# A minibinder against a putative lumazine-binding protein from Actinomycetes

Target sequence: MGGQTNEADIAALMDVVRDYCEGMVAGDEKRLSRAFHPRACIVGNDQGELEWQTLEEFIHECQEAAQDAGPVVWQLEDLSIVGDTAAIRLGDQFAGEWFSDDLSLLRIDGTWCIVHKTWYVHPASAQPH

Starting binder sequence: GWSFIKSFILPGGIELKAFHDSDPDDLGVMVLRQTGNFYDVLSYEPIKPDTPVDDDLARRVAERAFRASQ

Predicted structure:
Amino acid sequence: MGGQTNEADIAALMDVVRDYCEGMVAGDEKRLSRAFHPRACIVGNDQGELEWQTLEEFIHECQEAAQDAGPVVWQLEDLSIVGDTAAIRLGDQFAGEWFSDDLSLLRIDGTWCIVHKTWYVHPASAQPH
Amino acid sequence: GWSFIKSFILPGGIELKAFHDSDPDDLGVMVLRQTGNFYDVLSYEPIKPDTPVDDDLARRVAERAFRASQ
């Protein structure tokens, strides 16, 4: 049955991913605030140390790291869409490290945004492509 | 930004969807394979700025992606 109903949503979701990845590397508050819901959580475990950030804290970290953030490199691995919810698995580079992200997204008032990011930082010996 | 070009229904009920990225730093075509609500990336091909983005481009890229996935 018409797989056409989700194509605009997929394109919009990929635009959100671009704002996130490019915003993160540049420390671009405007792009990051566009990609994420204001109440989003950014959560990961860095070698046993839990980090649990608000969007404001995440933006500040990106701004502080911008000079050493490295190139914009990301790989969309997969996504799923159910109604006004979506999930994205993404690989990306930041500050010389490779991350695997699980992004949870909602479409709120016609606009997709990330409401939660869970990340894993790969050890240097496991760095991909 | 990203925009949808065209879908292709292949043997076995496989559906491929081609999307164009018009960002000048990342011009290209991405092909996703759809299984229900799930989409996985089969390929991404960069294109030159003067490449026409039309159904024929989408078909050629999707065909290459499908062959490469075999």

All structures here were modeled, and the effects on binding are computed estimates that have not been tested by experiment.

## The binder's first two strands and the target's helical face

The variant W2->M + F4->H was predicted to bind more weakly than the starting design. In the binder's first strand, W2 had rested against target A11, M14 and D15 and made a hydrogen bond involving backbone with D15. Methionine kept A11 and M14 but lost D15, while H4 lay against target E7 as F4 had. Binder V41 also lost its backbone hydrogen bond to target E77. Reduced coverage of the helix may have mattered, but neither mutation was isolated.

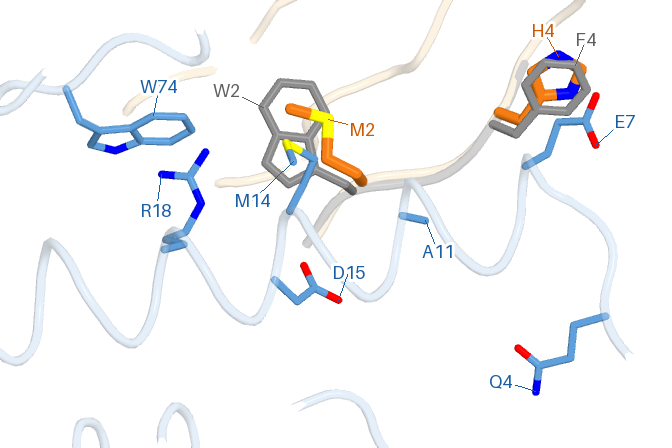
W2->M + F4->H near target E7, A11, M14 and D15, with old side chains in gray, new ones in orange and target residues in blue. In every panel, a dashed line is a polar contact in that particular model; the text counts only contacts that most of the models share.

E15->Y + M30->W was expected to reduce affinity sharply, and no reliable binding arrangement emerged. Binder E15, in the second strand, had been close to the like-charged target E7, and M30, in the third, had touched target M14 and L76. Tyrosine removed a possible repulsion, but either large ring could have crowded the interface.

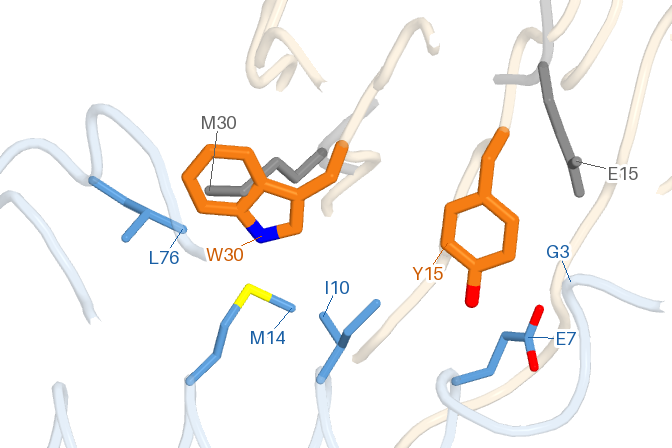
E15->Y + M30->W overlaid on the earlier pose, with target E7, I10, M14 and L76.

With W2->Y alone, predicted affinity was much lower. The binder docked differently: Y2 left target A11, M14 and D15 to lie against I10 and L79, pairing its backbone with L79. This suggested that position 2 helped determine where the whole binder settled.

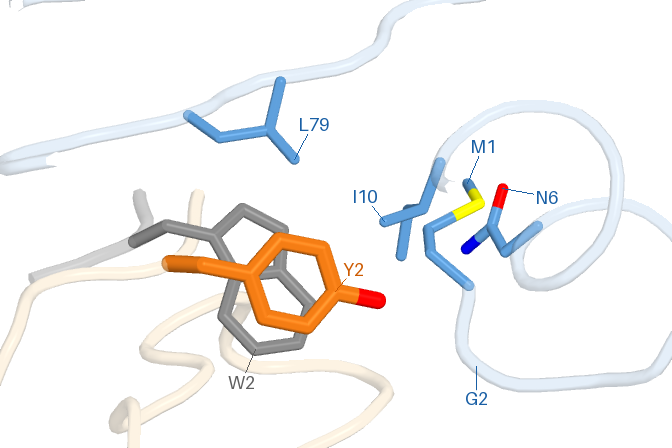
W2->Y beside target N6, I10 and L79, with the old binder superposed on the new pose.

F19->Y + D23->I left predicted affinity about the same, and the starting design remained the current lead. In the second strand, Y19 kept the contacts of F19 with target E7, I10, A11 and M14 and added a hydrogen bond to the E7 backbone. In the following loop, I23 still touched target R18 but gave up both the salt bridge to it and the like-charge approach to E22. Binder D26 lost its R18 salt bridge too, and K17 stopped packing against target E7. Gains and losses may have canceled.

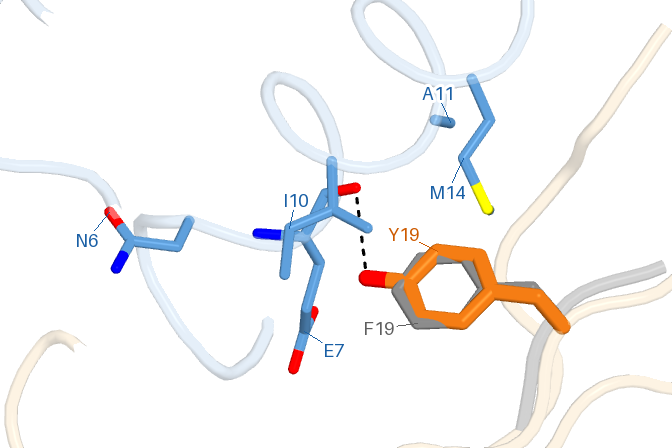
F19->Y among target E7, I10, A11 and M14.

## The sheet center and the edge strand

The calculation strongly disfavored L32->V + V41->R, for which the binder could not be placed with confidence. L32, in the third strand, had only grazed target I10 and L79. V41, in the fourth, had sat against target L76 and paired its backbone with E77. A long, charged arginine may have suited that nonpolar contact poorly, though shortening L32 could also have contributed.

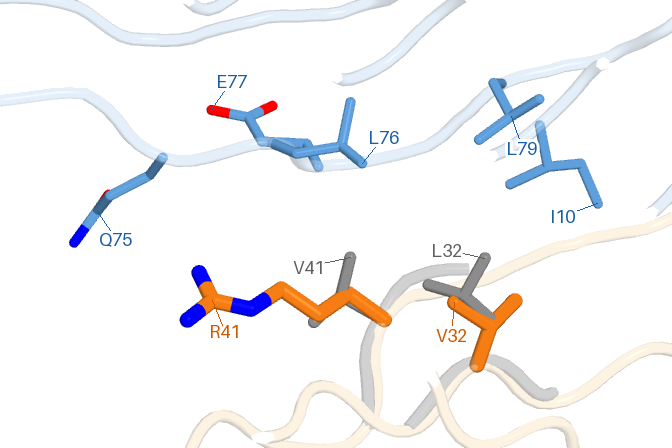
L32->V + V41->R overlaid on the earlier pose, with target I10, L76, E77 and L79.

F19->E was predicted to bind far more weakly, and the model gave no dependable complex. The phenyl ring had covered target I10, A11 and M14 along with E7. Glutamate would put a charge on this largely nonpolar patch, next to another acid, a likely reason for the loss. Tyrosine, tolerated earlier alongside D23->I, had preserved the ring.

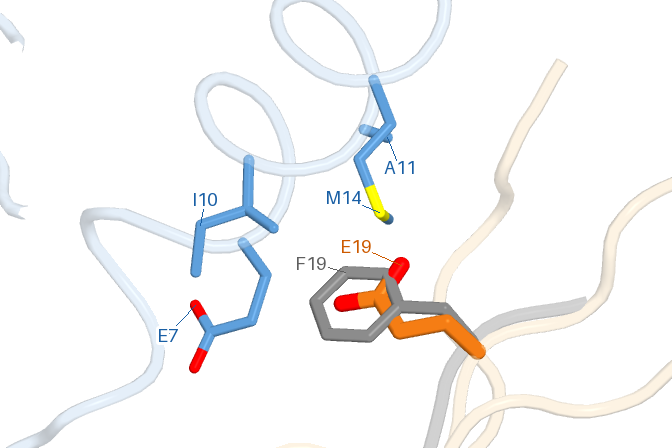
F19->E overlaid on the earlier pose, with target E7, I10, A11 and M14.

For E15->S + Y39->I, predicted affinity was lower. Y39, in the fourth strand, had hydrogen-bonded to target N6, packed against I10 and L79, and paired its backbone with L79. The variant bound in another orientation, with I39 against target M14, W74 and L76, and S15 hydrogen-bonded to target Q75 instead of sitting near E7. Losing the tyrosine may have loosened the original arrangement, but the two effects could not be separated.

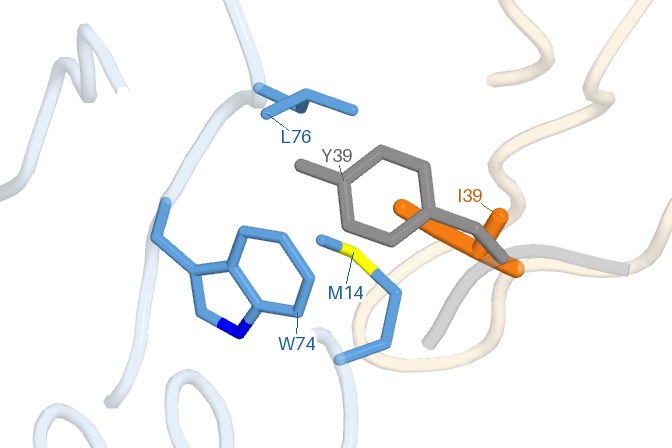
Y39->I beside target M14, W74 and L76, with the old binder superposed on the new pose.

Y39->D on its own was computed to be highly unfavorable, leaving the binding mode unresolved. Aspartate is too short to replace the ring against target I10 and L79 or to reach N6 in the same way. Burying its charge would probably be costly as well.

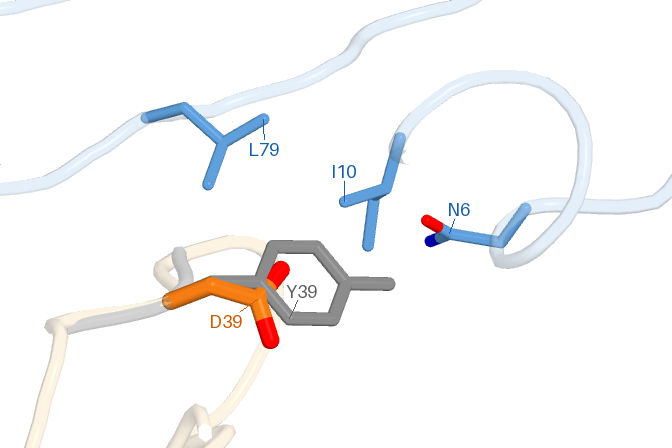
Y39->D with target N6, I10 and L79.

## The first strand and the binder's acidic patch

I9->S was expected to enhance affinity greatly, and this variant became the current lead. Neither isoleucine nor serine at this first-strand position made a persistent contact with the target, so the contacts did not explain the gain. An indirect effect on the binder's own conformation was possible.

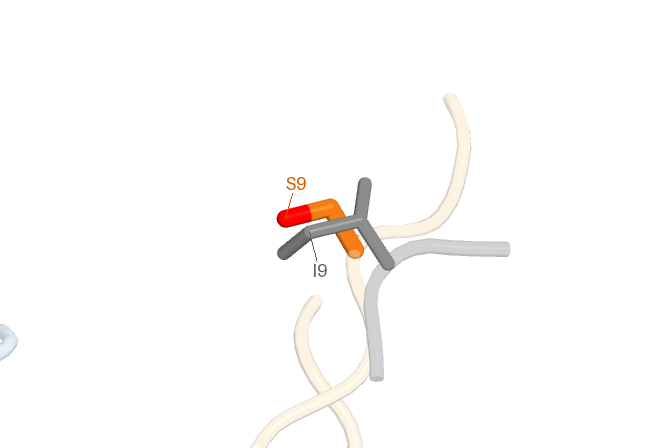
I9->S, with no target residue near enough to be drawn.

Made on the S9 lead, W2->F was predicted to bind much more weakly. Phenylalanine kept the packing on target A11 and M14 and the hydrogen bond to D15, and it also reached R18 and W74. Binder M30 gained contact with target M14, but V41 lost both its packing and its backbone hydrogen bond with target E77. The added helix contacts may have come at the expense of strand pairing.

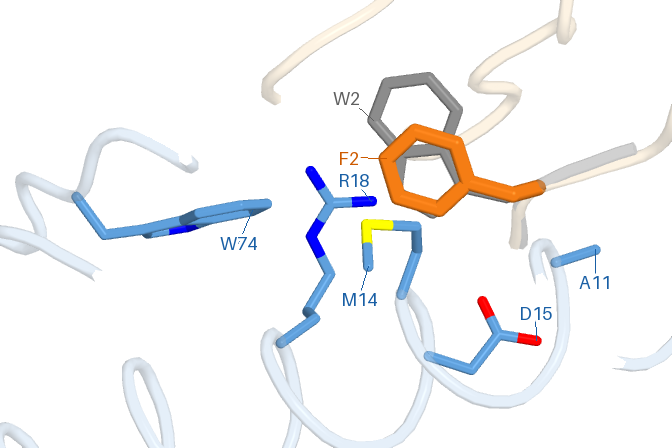
W2->F with target A11, M14, D15, R18 and W74.

D21->E + Y39->H was disfavored by the calculation. At second-strand position 21, the longer glutamate lost the salt bridge to target R18 and approached the like-charged D15. H39 kept the packing on target I10 and L79 and the backbone pairing, but exchanged the hydrogen bond to N6 for one to the L79 backbone. Either change could have accounted for the drop.

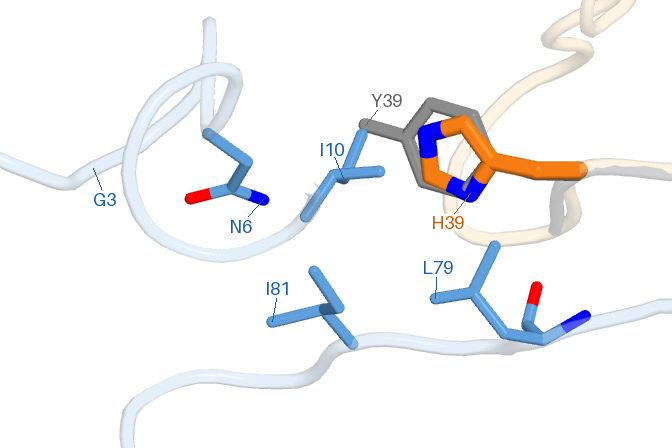
Y39->H with target N6, I10, L79 and I81.

Predicted affinity was higher for G1->M + W2->F, which became the current lead and retained S9. At the N-terminus, G1 had brushed target D15, and M1 only lightly touched D15 and R18. F2 packed against target A11, M14 and W74 and kept the hydrogen bond to D15. Binder M30 again gained target M14, and this time V41 held on to E77. Since W2->F alone had been strongly disfavored, M1 made the difference in this background. Its faint contacts hardly explained that, although it may have changed how the first strand sat.

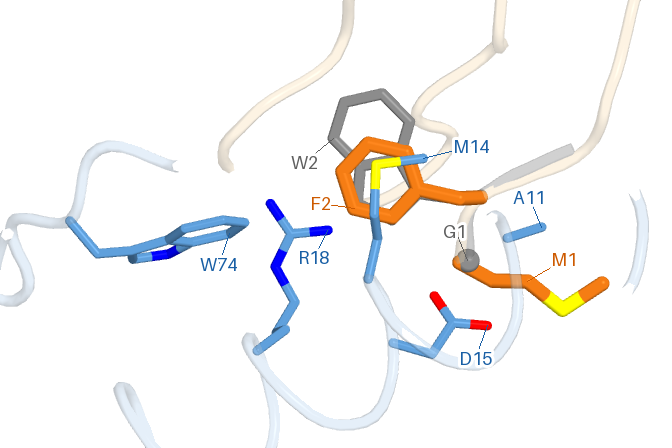
G1->M + W2->F with target A11, M14, D15, R18 and W74.

## The edge strand, helical face and loops

F38->H + P52->D was computed to be roughly neutral, so the current lead stayed. In the fourth strand, F38 had rested on target D78, whereas H38 hydrogen-bonded to it and touched S80. Loop position 52 made no lasting target contact with either side chain. Binder V41 lost its backbone hydrogen bond to target E77, perhaps offsetting the new bond.

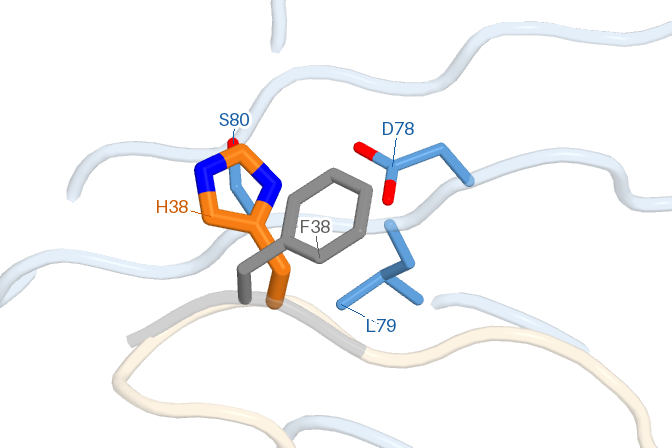
F38->H with target D78, L79 and S80.

F2->L + F19->E was expected to reduce affinity severely and yielded no trustworthy pose. The pair removed the ring lying on target A11, M14 and W74 and the ring covering E7, I10, A11 and M14. F19->E had already done comparable damage alone in the starting design, so little could be inferred about leucine at position 2.

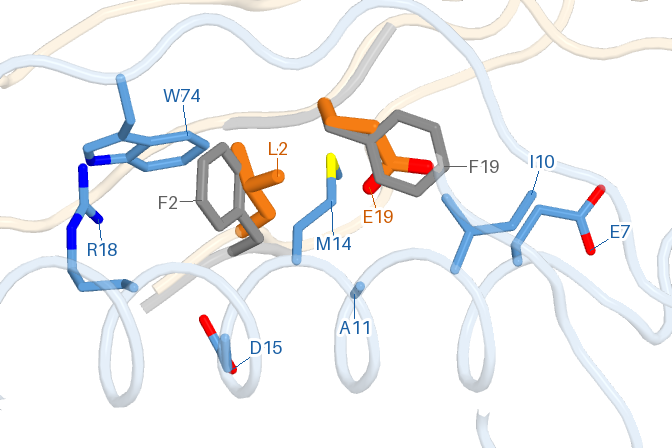
F2->L + F19->E overlaid on the earlier pose, with target E7, I10, A11, M14 and W74.

F38->H by itself made little difference to predicted affinity and was not carried forward. Histidine hydrogen-bonded to target D78 and packed against D78 and S80, a reasonable fit for these polar neighbors. However, binder N37 lost contact with target V82, and V41 again lost its backbone bond to target E77. The similar outcome with and without P52->D suggested that the loop mutation mattered little.

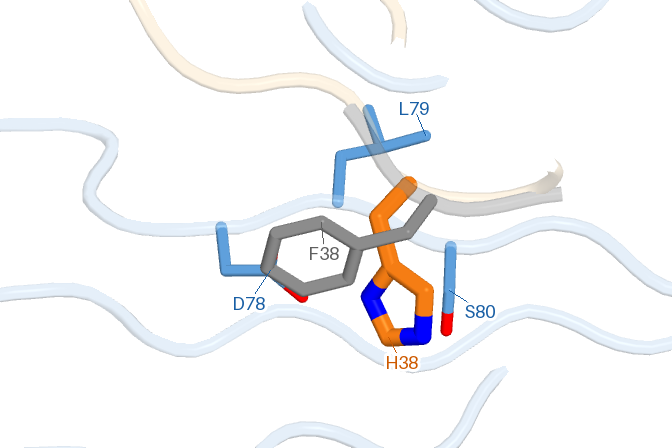
F38->H alone, with target D78, L79 and S80.

P24->T was computed to be strongly unfavorable. Neither residue at this loop position steadily touched the target, yet the binder shifted. Binder F19 lost its packing on target E7, and D26 moved away from both its salt-bridge partner, target R18, and the like-charged E22. Proline restricts the backbone and may have held this loop in shape.

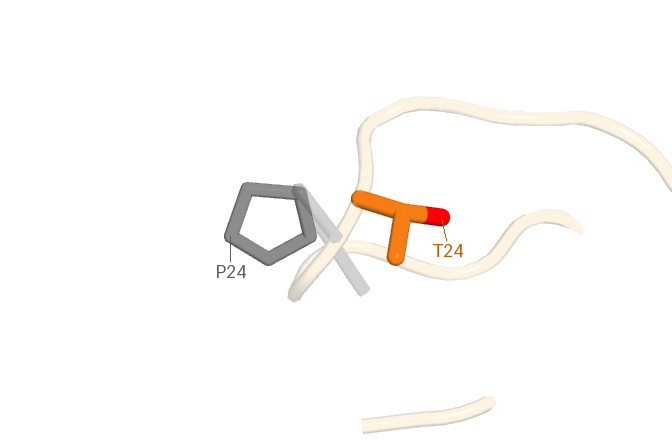
P24->T, with no target residue within drawing range.

## The resulting design

The best design carried G1->M + W2->F + I9->S. It was predicted to bind far more tightly than the starting design, with a confidently modeled interface.

Final binder sequence: MFSFIKSFSLPGGIELKAFHDSDPDDLGVMVLRQTGNFYDVLSYEPIKPDTPVDDDLARRVAERAFRASQ

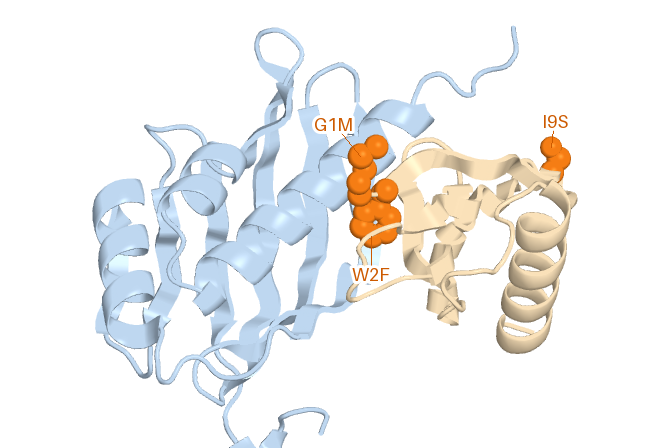
The whole final complex, with the target in pale blue, the binder in pale orange and side chains that differ from the start as orange spheres.

## What this target wants from a binder

The predictions favored aromatic cover for the target's nonpolar helical patch at I10, A11 and M14. Binder position 19 suited phenylalanine, or tyrosine when accompanied by D23->I, with M30 also touching target M14. Position 2 depended on its neighbor: tryptophan was preferred after G1, while phenylalanine was favored only together with M1.

They also favored a fourth strand paired with the target's strand, through the backbones of binder N37, Y39 and V41 with target I81, L79 and E77. Tyrosine was the preferred side chain at 39, where it combined nonpolar packing with a hydrogen bond to target N6. Position 38 accepted phenylalanine or histidine.

Around this core, binder K17 paired with target E7, and binder D21, D23 and D26 with target R18, although the D23 and D26 salt bridges were lost in one variant without a net predicted cost. Away from direct contact, the calculations favored serine at 9 and proline at 24. They argued most clearly against acidic side chains at 19 or 39, tyrosine at 2 and threonine at 24. Tryptophan at 30 and arginine at 41 were also suspect, but each was tried only with a second mutation.